Tuning a minibinder against a DUF6265 protein

A surface made mostly of beta strands poses an awkward chemical problem for a helical binder. On this one, greasy side chains lie among acidic and basic ones, so the binder has to cover the nonpolar patches without stranding a charge. The target is a DUF6265 family protein from Taibaiella, possibly a single domain of it, and the binder is a 74-residue minibinder with three helices. All the structures and binding outcomes here are computed, not measured.

Target sequence: MKRQLTLCSGIAALLLCSSWLPGKPDPMAKVSWLTGTWESKTSRGSLFEEWLRLNDSTLAGRSYVLHGKDTMVLETIRLCREDREWYYIPVVKDQNEGKPVKFRMINTEGEALVFENPEHDFPQVITYRKTGKDALIAEISGKAKGNARKETFPMKRIAGN

Starting design: QEEEEEEDEEWFRRILRRAFAALVQESGEKYTDELEDEFEKFLEEQFKKHKGDFTPDVLFNMLQALFEMYLKRR

Co-folded model of the target and the binder:
Amino acid sequence: MKRQLTLCSGIAALLLCSSWLPGKPDPMAKVSWLTGTWESKTSRGSLFEEWLRLNDSTLAGRSYVLHGKDTMVLETIRLCREDREWYYIPVVKDQNEGKPVKFRMINTEGEALVFENPEHDFPQVITYRKTGKDALIAEISGKAKGNARKETFPMKRIAGN
Amino acid sequence: QEEEEEEDEEWFRRILRRAFAALVQESGEKYTDELEDEFEKFLEEQFKKHKGDFTPDVLFNMLQALFEMYLKRR
């Protein structure tokens, strides 16, 4: 029977109390710039995306919209380092055949994080392109039966550490 | 101005499309052309219903309607 996928709890933040000595490499250095809360804002409303460091190998992400005191979560994600590779892993609730959808990082240079799963229906590519210290463009893209598709979300950091 | 309204509409469309892709992914269902056609029809009905009223309340209502429509499929 199906349980929602087990994911790293937000409480795992207590495990992030460890400190590095000065000069020691941060194992999260490639992705740490993504942490914080990002907003794609218009005069008519906003899309938010929040990334939190859970431990030395995992960021937890979620996208949402706000309406008054209500939060409508659109997507929950883990960004995980396994065997020196980075994976973007959307949380899957009801369909757990033992195979989570994973997007493997394929761009290791520059200020873009690019994750790919060519066998996924849509999207096949997820991109976070840093365009400034407090600015990024998020993108989902791919092909649906031969037709190219892309959705982009320019975002600015609003709150974060 | 007319250009601002078109930009607001396109932004709403992008949000709703992203939310729909996430719903399909979470369900494990295949993202087929038929499913996308159904979603695009839903979008057009929502925009017709609200007649270019691009407010946070309308976006929230459209997202709620999207979740309800998708959940009723199965």

Each design mutates the binder and is compared with the working design, meaning the best one so far.

Following I15V, in helix 1, the binder is predicted to bind much more tightly. The isoleucine packs against the target's L47 and F153, while the smaller valine only grazes L74 and F153. Trimming a carbon may let the helix settle more comfortably, but the contacts don't explain the gain. This becomes the working design.

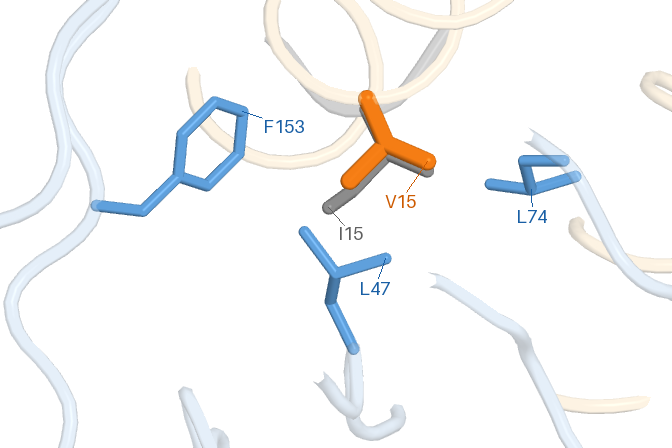
I15V beside target L47, L74 and F153, with the old side chain in gray, the new one in orange and target residues in blue. Dashes in these pictures mark polar contacts in a single prediction; a bond that most other predictions lack is treated as absent in the text.

With R18W, E26D, Y31H and D33F together, the modelled interaction suffers badly. Binder R18 forms a salt bridge with target E49 and lies against I140 and F153. Tryptophan keeps that packing but cannot pair with the acid. The lost bridge is a plausible cause, though the other mutations may share the blame.

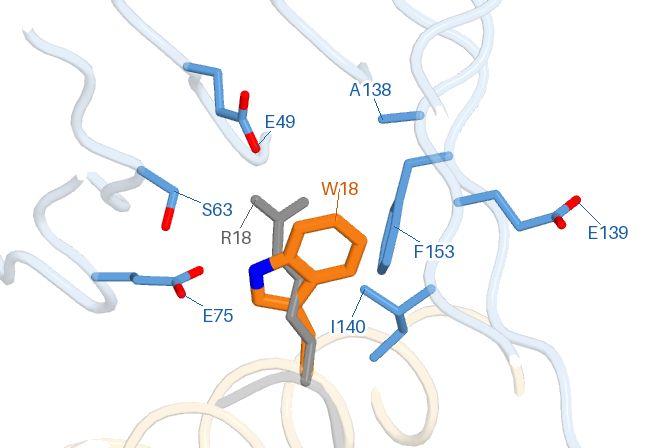
R18W among target E49, E139, I140 and F153.

The R18H and E40K variant binds worse, the prediction says. Histidine hydrogen bonds to target S63 instead of reaching E49, and the new lysine in helix 2 puts a positive charge near target R149. Either could hurt.

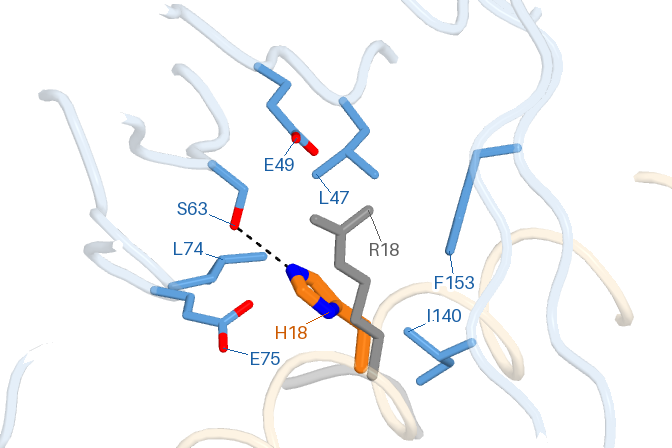
R18H with target E49, S63, L74, E75 and F153.

For F54Y, in the loop before helix 3, the predicted change in binding is essentially none. Both rings rest against target R44, and the added hydroxyl seems to offer little. The working design keeps phenylalanine.

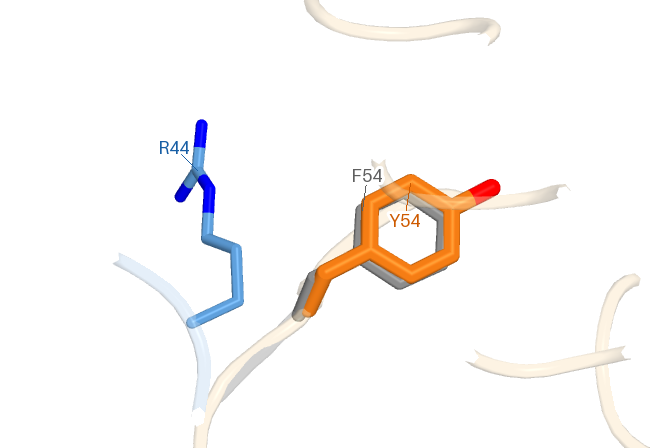
F54Y next to target R44.

After E36Q and D57Y, the binder is expected to hold the target far less tightly. In helix 2, the salt bridge to target R149 becomes a neutral hydrogen bond. In helix 3, tyrosine touches target H67 without the hydrogen bond that aspartate makes. Both remove a negative charge, and their effects can't be separated.

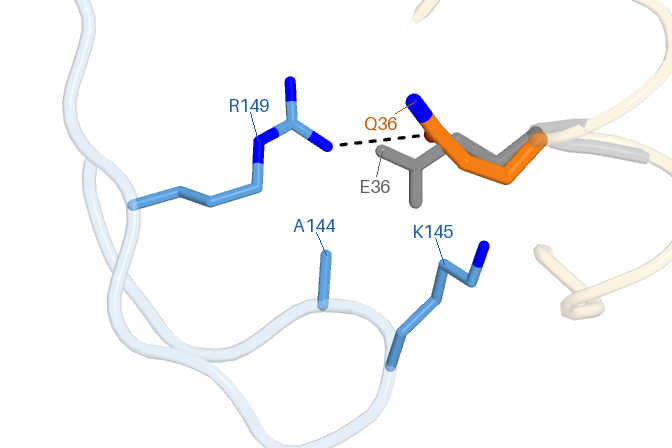
E36Q near target A144, K145 and R149.

The predicted interaction suffers heavily with E4K, A22G, D33S and L63R, leaving no reliable bound structure to inspect. Binder L63 normally sits against the target's V65, M72 and L74, a greasy spot that should suit arginine poorly. Glycine could also loosen helix 1.

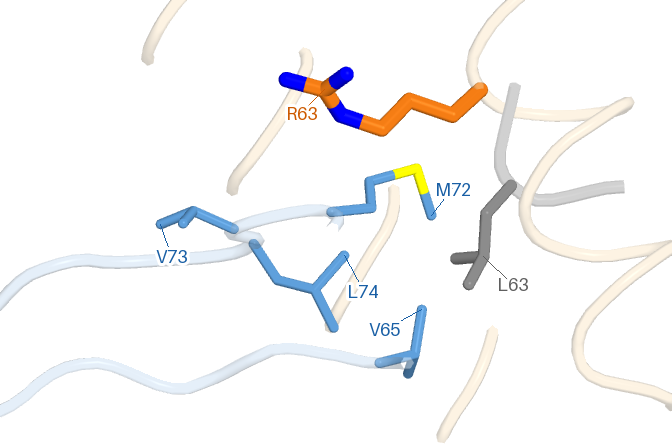
L63R with target V65, M72 and L74.

The D57E and F60W variant probably binds better, going by the model. Phenylalanine touches target H67 and M72, whereas the broader tryptophan also covers V65, L66, D70 and T71. Glutamate still rests on H67 but gives up the hydrogen bond. The wider coverage is the likelier source of the gain, though neither mutation is tested alone. Both join the working design.

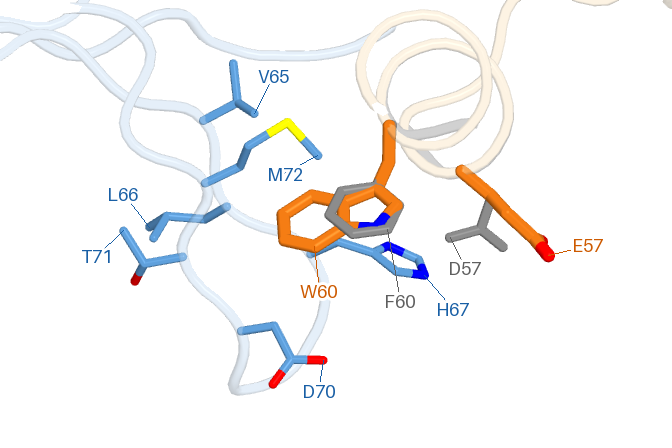
F60W and D57E against target V65, L66, H67, D70, T71 and M72.

Q25R with E36V brings no real change in computed binding. Arginine, in helix 1, keeps glutamine's contacts with target P90 and H120, reaches V101 and forms a salt bridge with E75. Valine meanwhile loses the bridge to target R149. A gain and a loss may be cancelling, and the pair is not kept.

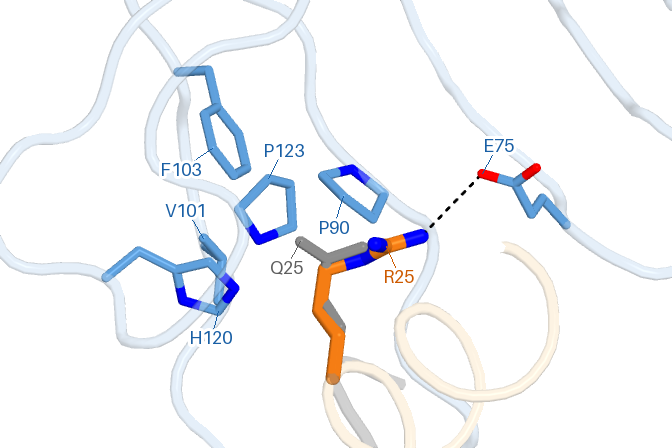
Q25R among target E75, P90, V101 and H120.

Following W11Q and E36T, predicted binding is much weaker. The tryptophan in helix 1 lies across target T42, G45, S46 and L47, and glutamine retains only T42. Threonine drops the R149 bridge, but so does valine in the previous design, which points toward the missing ring. A flat indole suits a stretch where glycine leaves the backbone exposed.

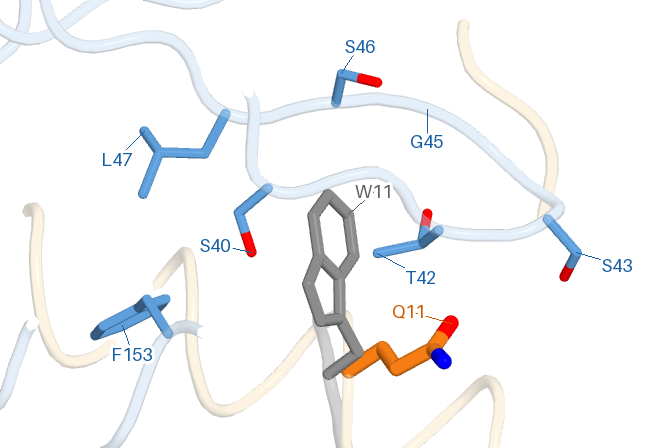
W11Q over target T42, G45, S46 and L47.

The modelled interaction suffers with L63F alone. Phenylalanine meets the same target residues as leucine, V65, M72 and L74, but binder F67 loses its contact with L74 and binder R18 loses a salt bridge it has been making with E75. The rigid ring may be too bulky here, nudging its neighbors aside.

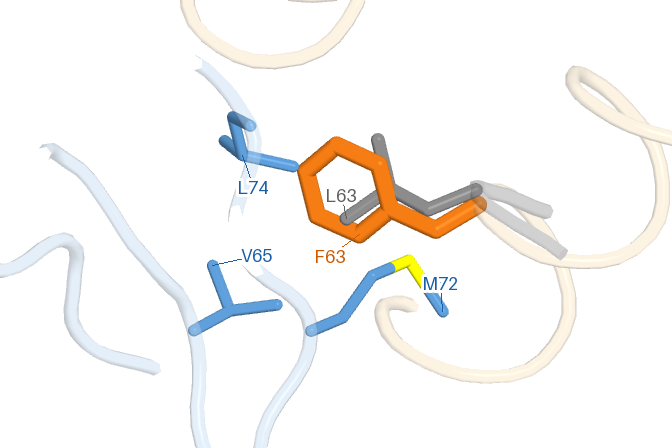
L63F against target V65, M72 and L74.

The W11L and E57L variant is predicted to bind far worse, and the model cannot place it with confidence. Leucine is greasy, but probably too small to cover the target from T42 to L47 as tryptophan does. Replacing the glutamate beside target H67 may add to the damage.

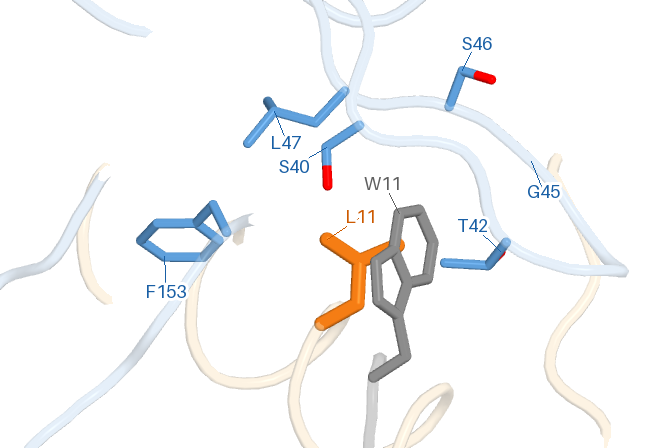
W11L near target T42, G45, S46 and L47.

For Q64H, in helix 3, the expected change in binding is negligible. Glutamine and histidine both lean on target M72, so this contact seems to accept either polar side chain. Glutamine stays.

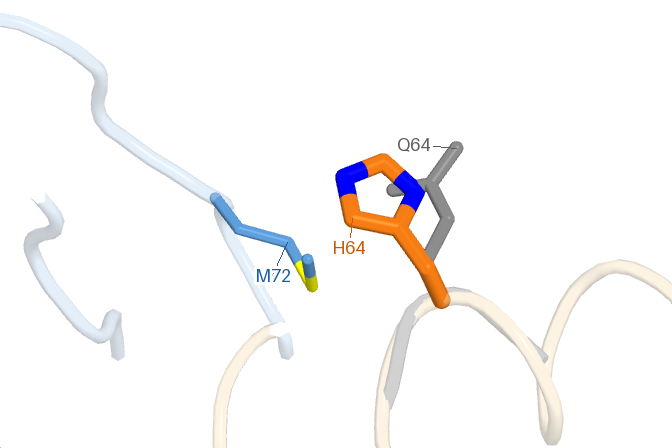
Q64H beside target M72.

With R17A and A22K, both in helix 1, the binder is predicted to bind much less tightly. Alanine gives up most of arginine's contact with target E151. Lysine still touches target E75 and adds a hydrogen bond to the backbone of T76. It may crowd a spot that alanine fits easily, but the contacts don't settle the cause.

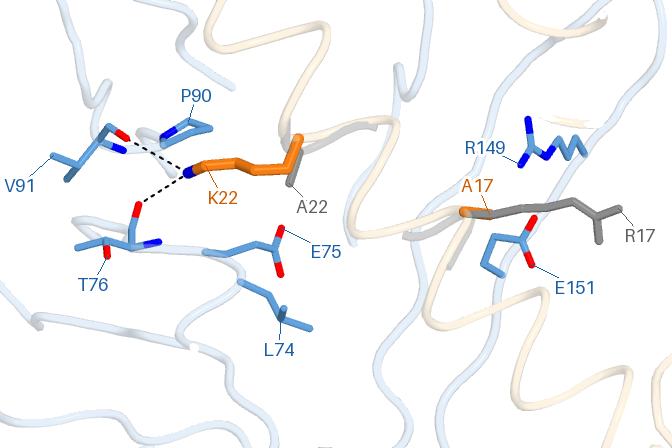
A22K and R17A with target E75, T76, R149 and E151.

The computed interaction suffers greatly from R18Q alone. Arginine bridges the target's E49 and E75 while packing on I140 and F153. Glutamine keeps F153 and hydrogen bonds to S63, but loses both bridges. This isolates position 18, and suggests that it needs arginine's combination of reach and positive charge.

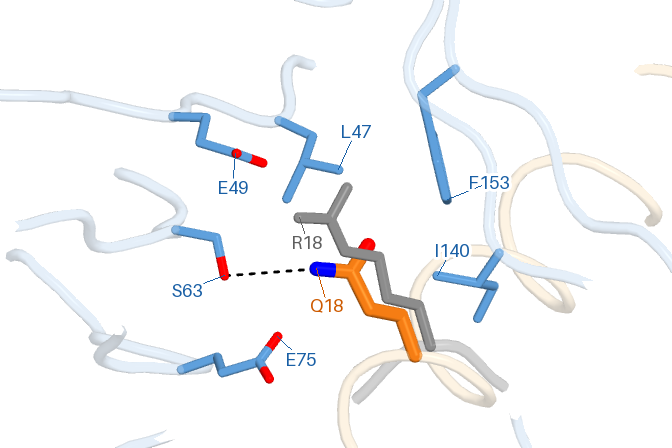
R18Q among target E49, S63, E75, I140 and F153.

The R14K and R18D variant binds far worse in the prediction, with no dependable bound pose. Aspartate would bring a negative charge toward the target's E49 and E75. Lysine may also be a poor substitute for binder R14, which packs on target E151 and F153 and hydrogen bonds to the backbone of T152.

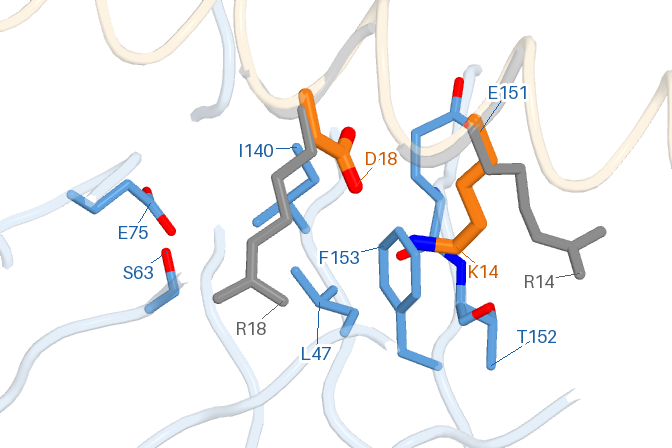
R18D and R14K, laid onto the earlier design's pose, with target E75, E151, T152 and F153.

For A22V, Q25R, T55D and P56A together, the predicted change in binding is an increase. R25 again pairs with target E75 and packs on P90, V101 and H120, this time with binder E36 intact, although binder R18 gives up its own bridge to E75. Alanine at the start of helix 3 makes a backbone hydrogen bond with target R44, plausibly using the amide hydrogen that proline lacks. V22 touches E75 as alanine did, and D55 remains at the fringe. No single mutation can claim the credit, and all four enter the working design.

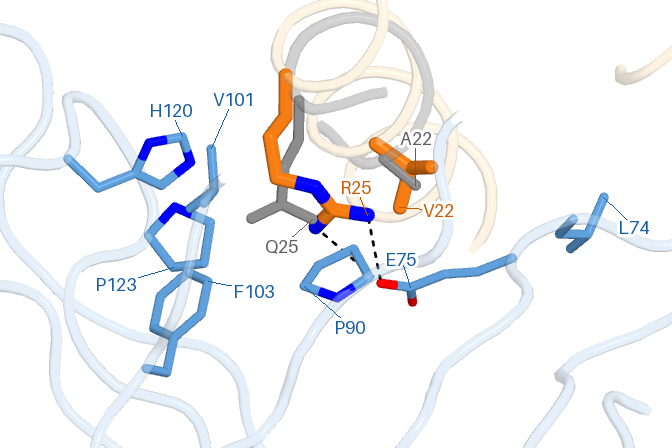
Q25R and A22V near target L74, E75, P90, V101 and H120.

Following R18S, Y31K, D33R and E36K, the binder is expected to bind far more weakly. Serine loses target E49 and I140. K31, in the loop after helix 1, and R33 lose their steady contacts with target D121 and K145, respectively. K36 trades R149 for a salt bridge with D121, which apparently cannot make up for the rest.

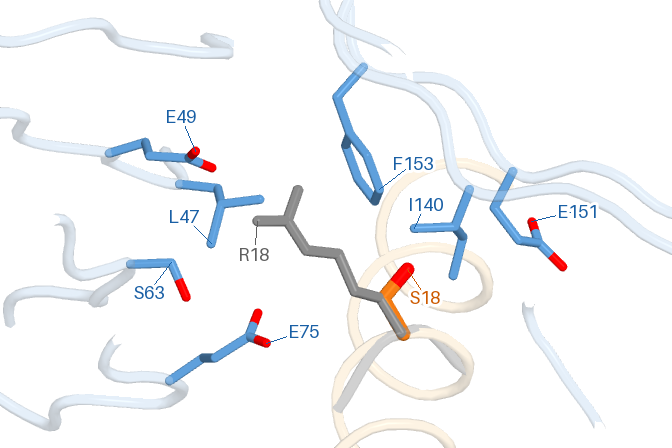
R18S with target E49, E75, I140 and F153.

The predicted interaction is largely unaffected by D8T, K30R, D33N and A56I. Threonine loses a salt bridge to target R44 and a hydrogen bond to S43, while arginine gains a bridge to D121. Asparagine still touches target K145, and isoleucine keeps the backbone bond to R44 while reaching G45. These trades may balance out, and none is carried forward.

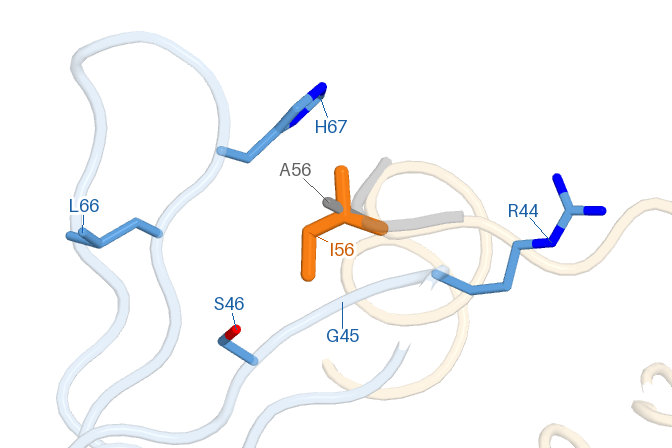
A56I beside target R44, G45 and S46.

The R14L, R18H, D55R and A56R variant binds much worse, according to the model. Leucine keeps its packing but loses the hydrogen bond to target T152, and histidine again swaps E49 for S63. The new arginines sit near the target's like-charged R44, and the backbone bond from position 56 disappears. Any of these could contribute.

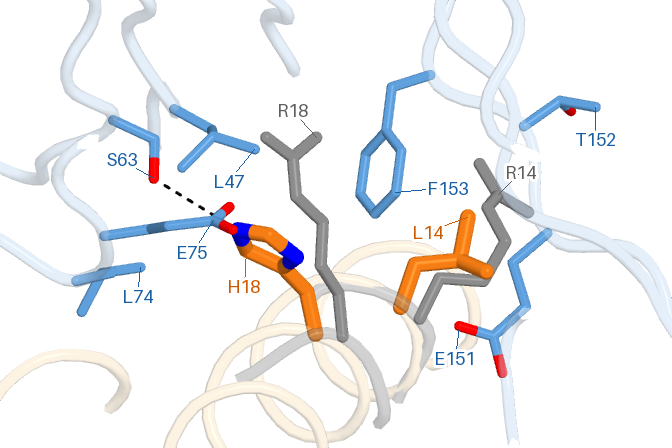
R18H and R14L with target S63, E151, T152 and F153.

The best design overall carries I15V, A22V, Q25R, T55D, P56A, D57E and F60W. It is predicted to bind far better than the starting design, and its interface is modelled with confidence.

Final design: QEEEEEEDEEWFRRVLRRAFAVLVRESGEKYTDELEDEFEKFLEEQFKKHKGDFDAEVLWNMLQALFEMYLKRR

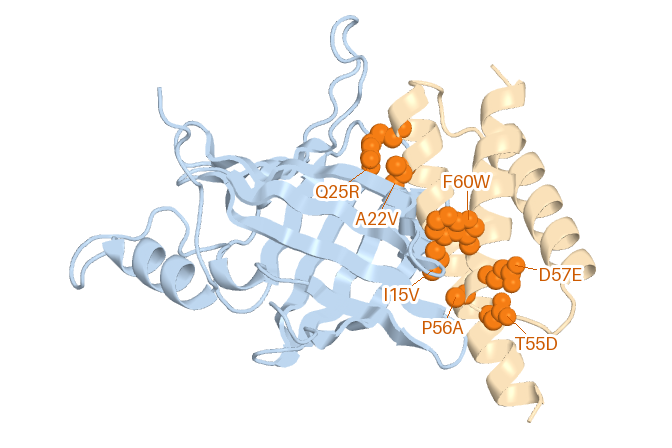
The final complex, with the target in pale blue, the binder in pale orange and side chains that differ from the start as orange spheres.

The predictions favor a binder whose first helix presents arginine at 18 to target E49, I140 and F153, a broad tryptophan at 11 over T42 through L47, and valine rather than isoleucine at 15. Binder R14 along the target's E151 to F153 and R25 beside E75 also look useful, though neither is tested alone.

On helix 3, they favor tryptophan at 60 and leucine at 63, covering the patch around target V65, M72 and L74 together with binder F67. A backbone at 56 that can hydrogen bond to target R44 and acidic residues in helix 2 facing K145 and R149 appear to play supporting roles, while positions 54 and 64 tolerate conservative swaps. The predictions argue against replacing R18, shrinking W11, putting bulk or charge at 63, and, less certainly, adding positive charge near the target's R44, K145 and R149.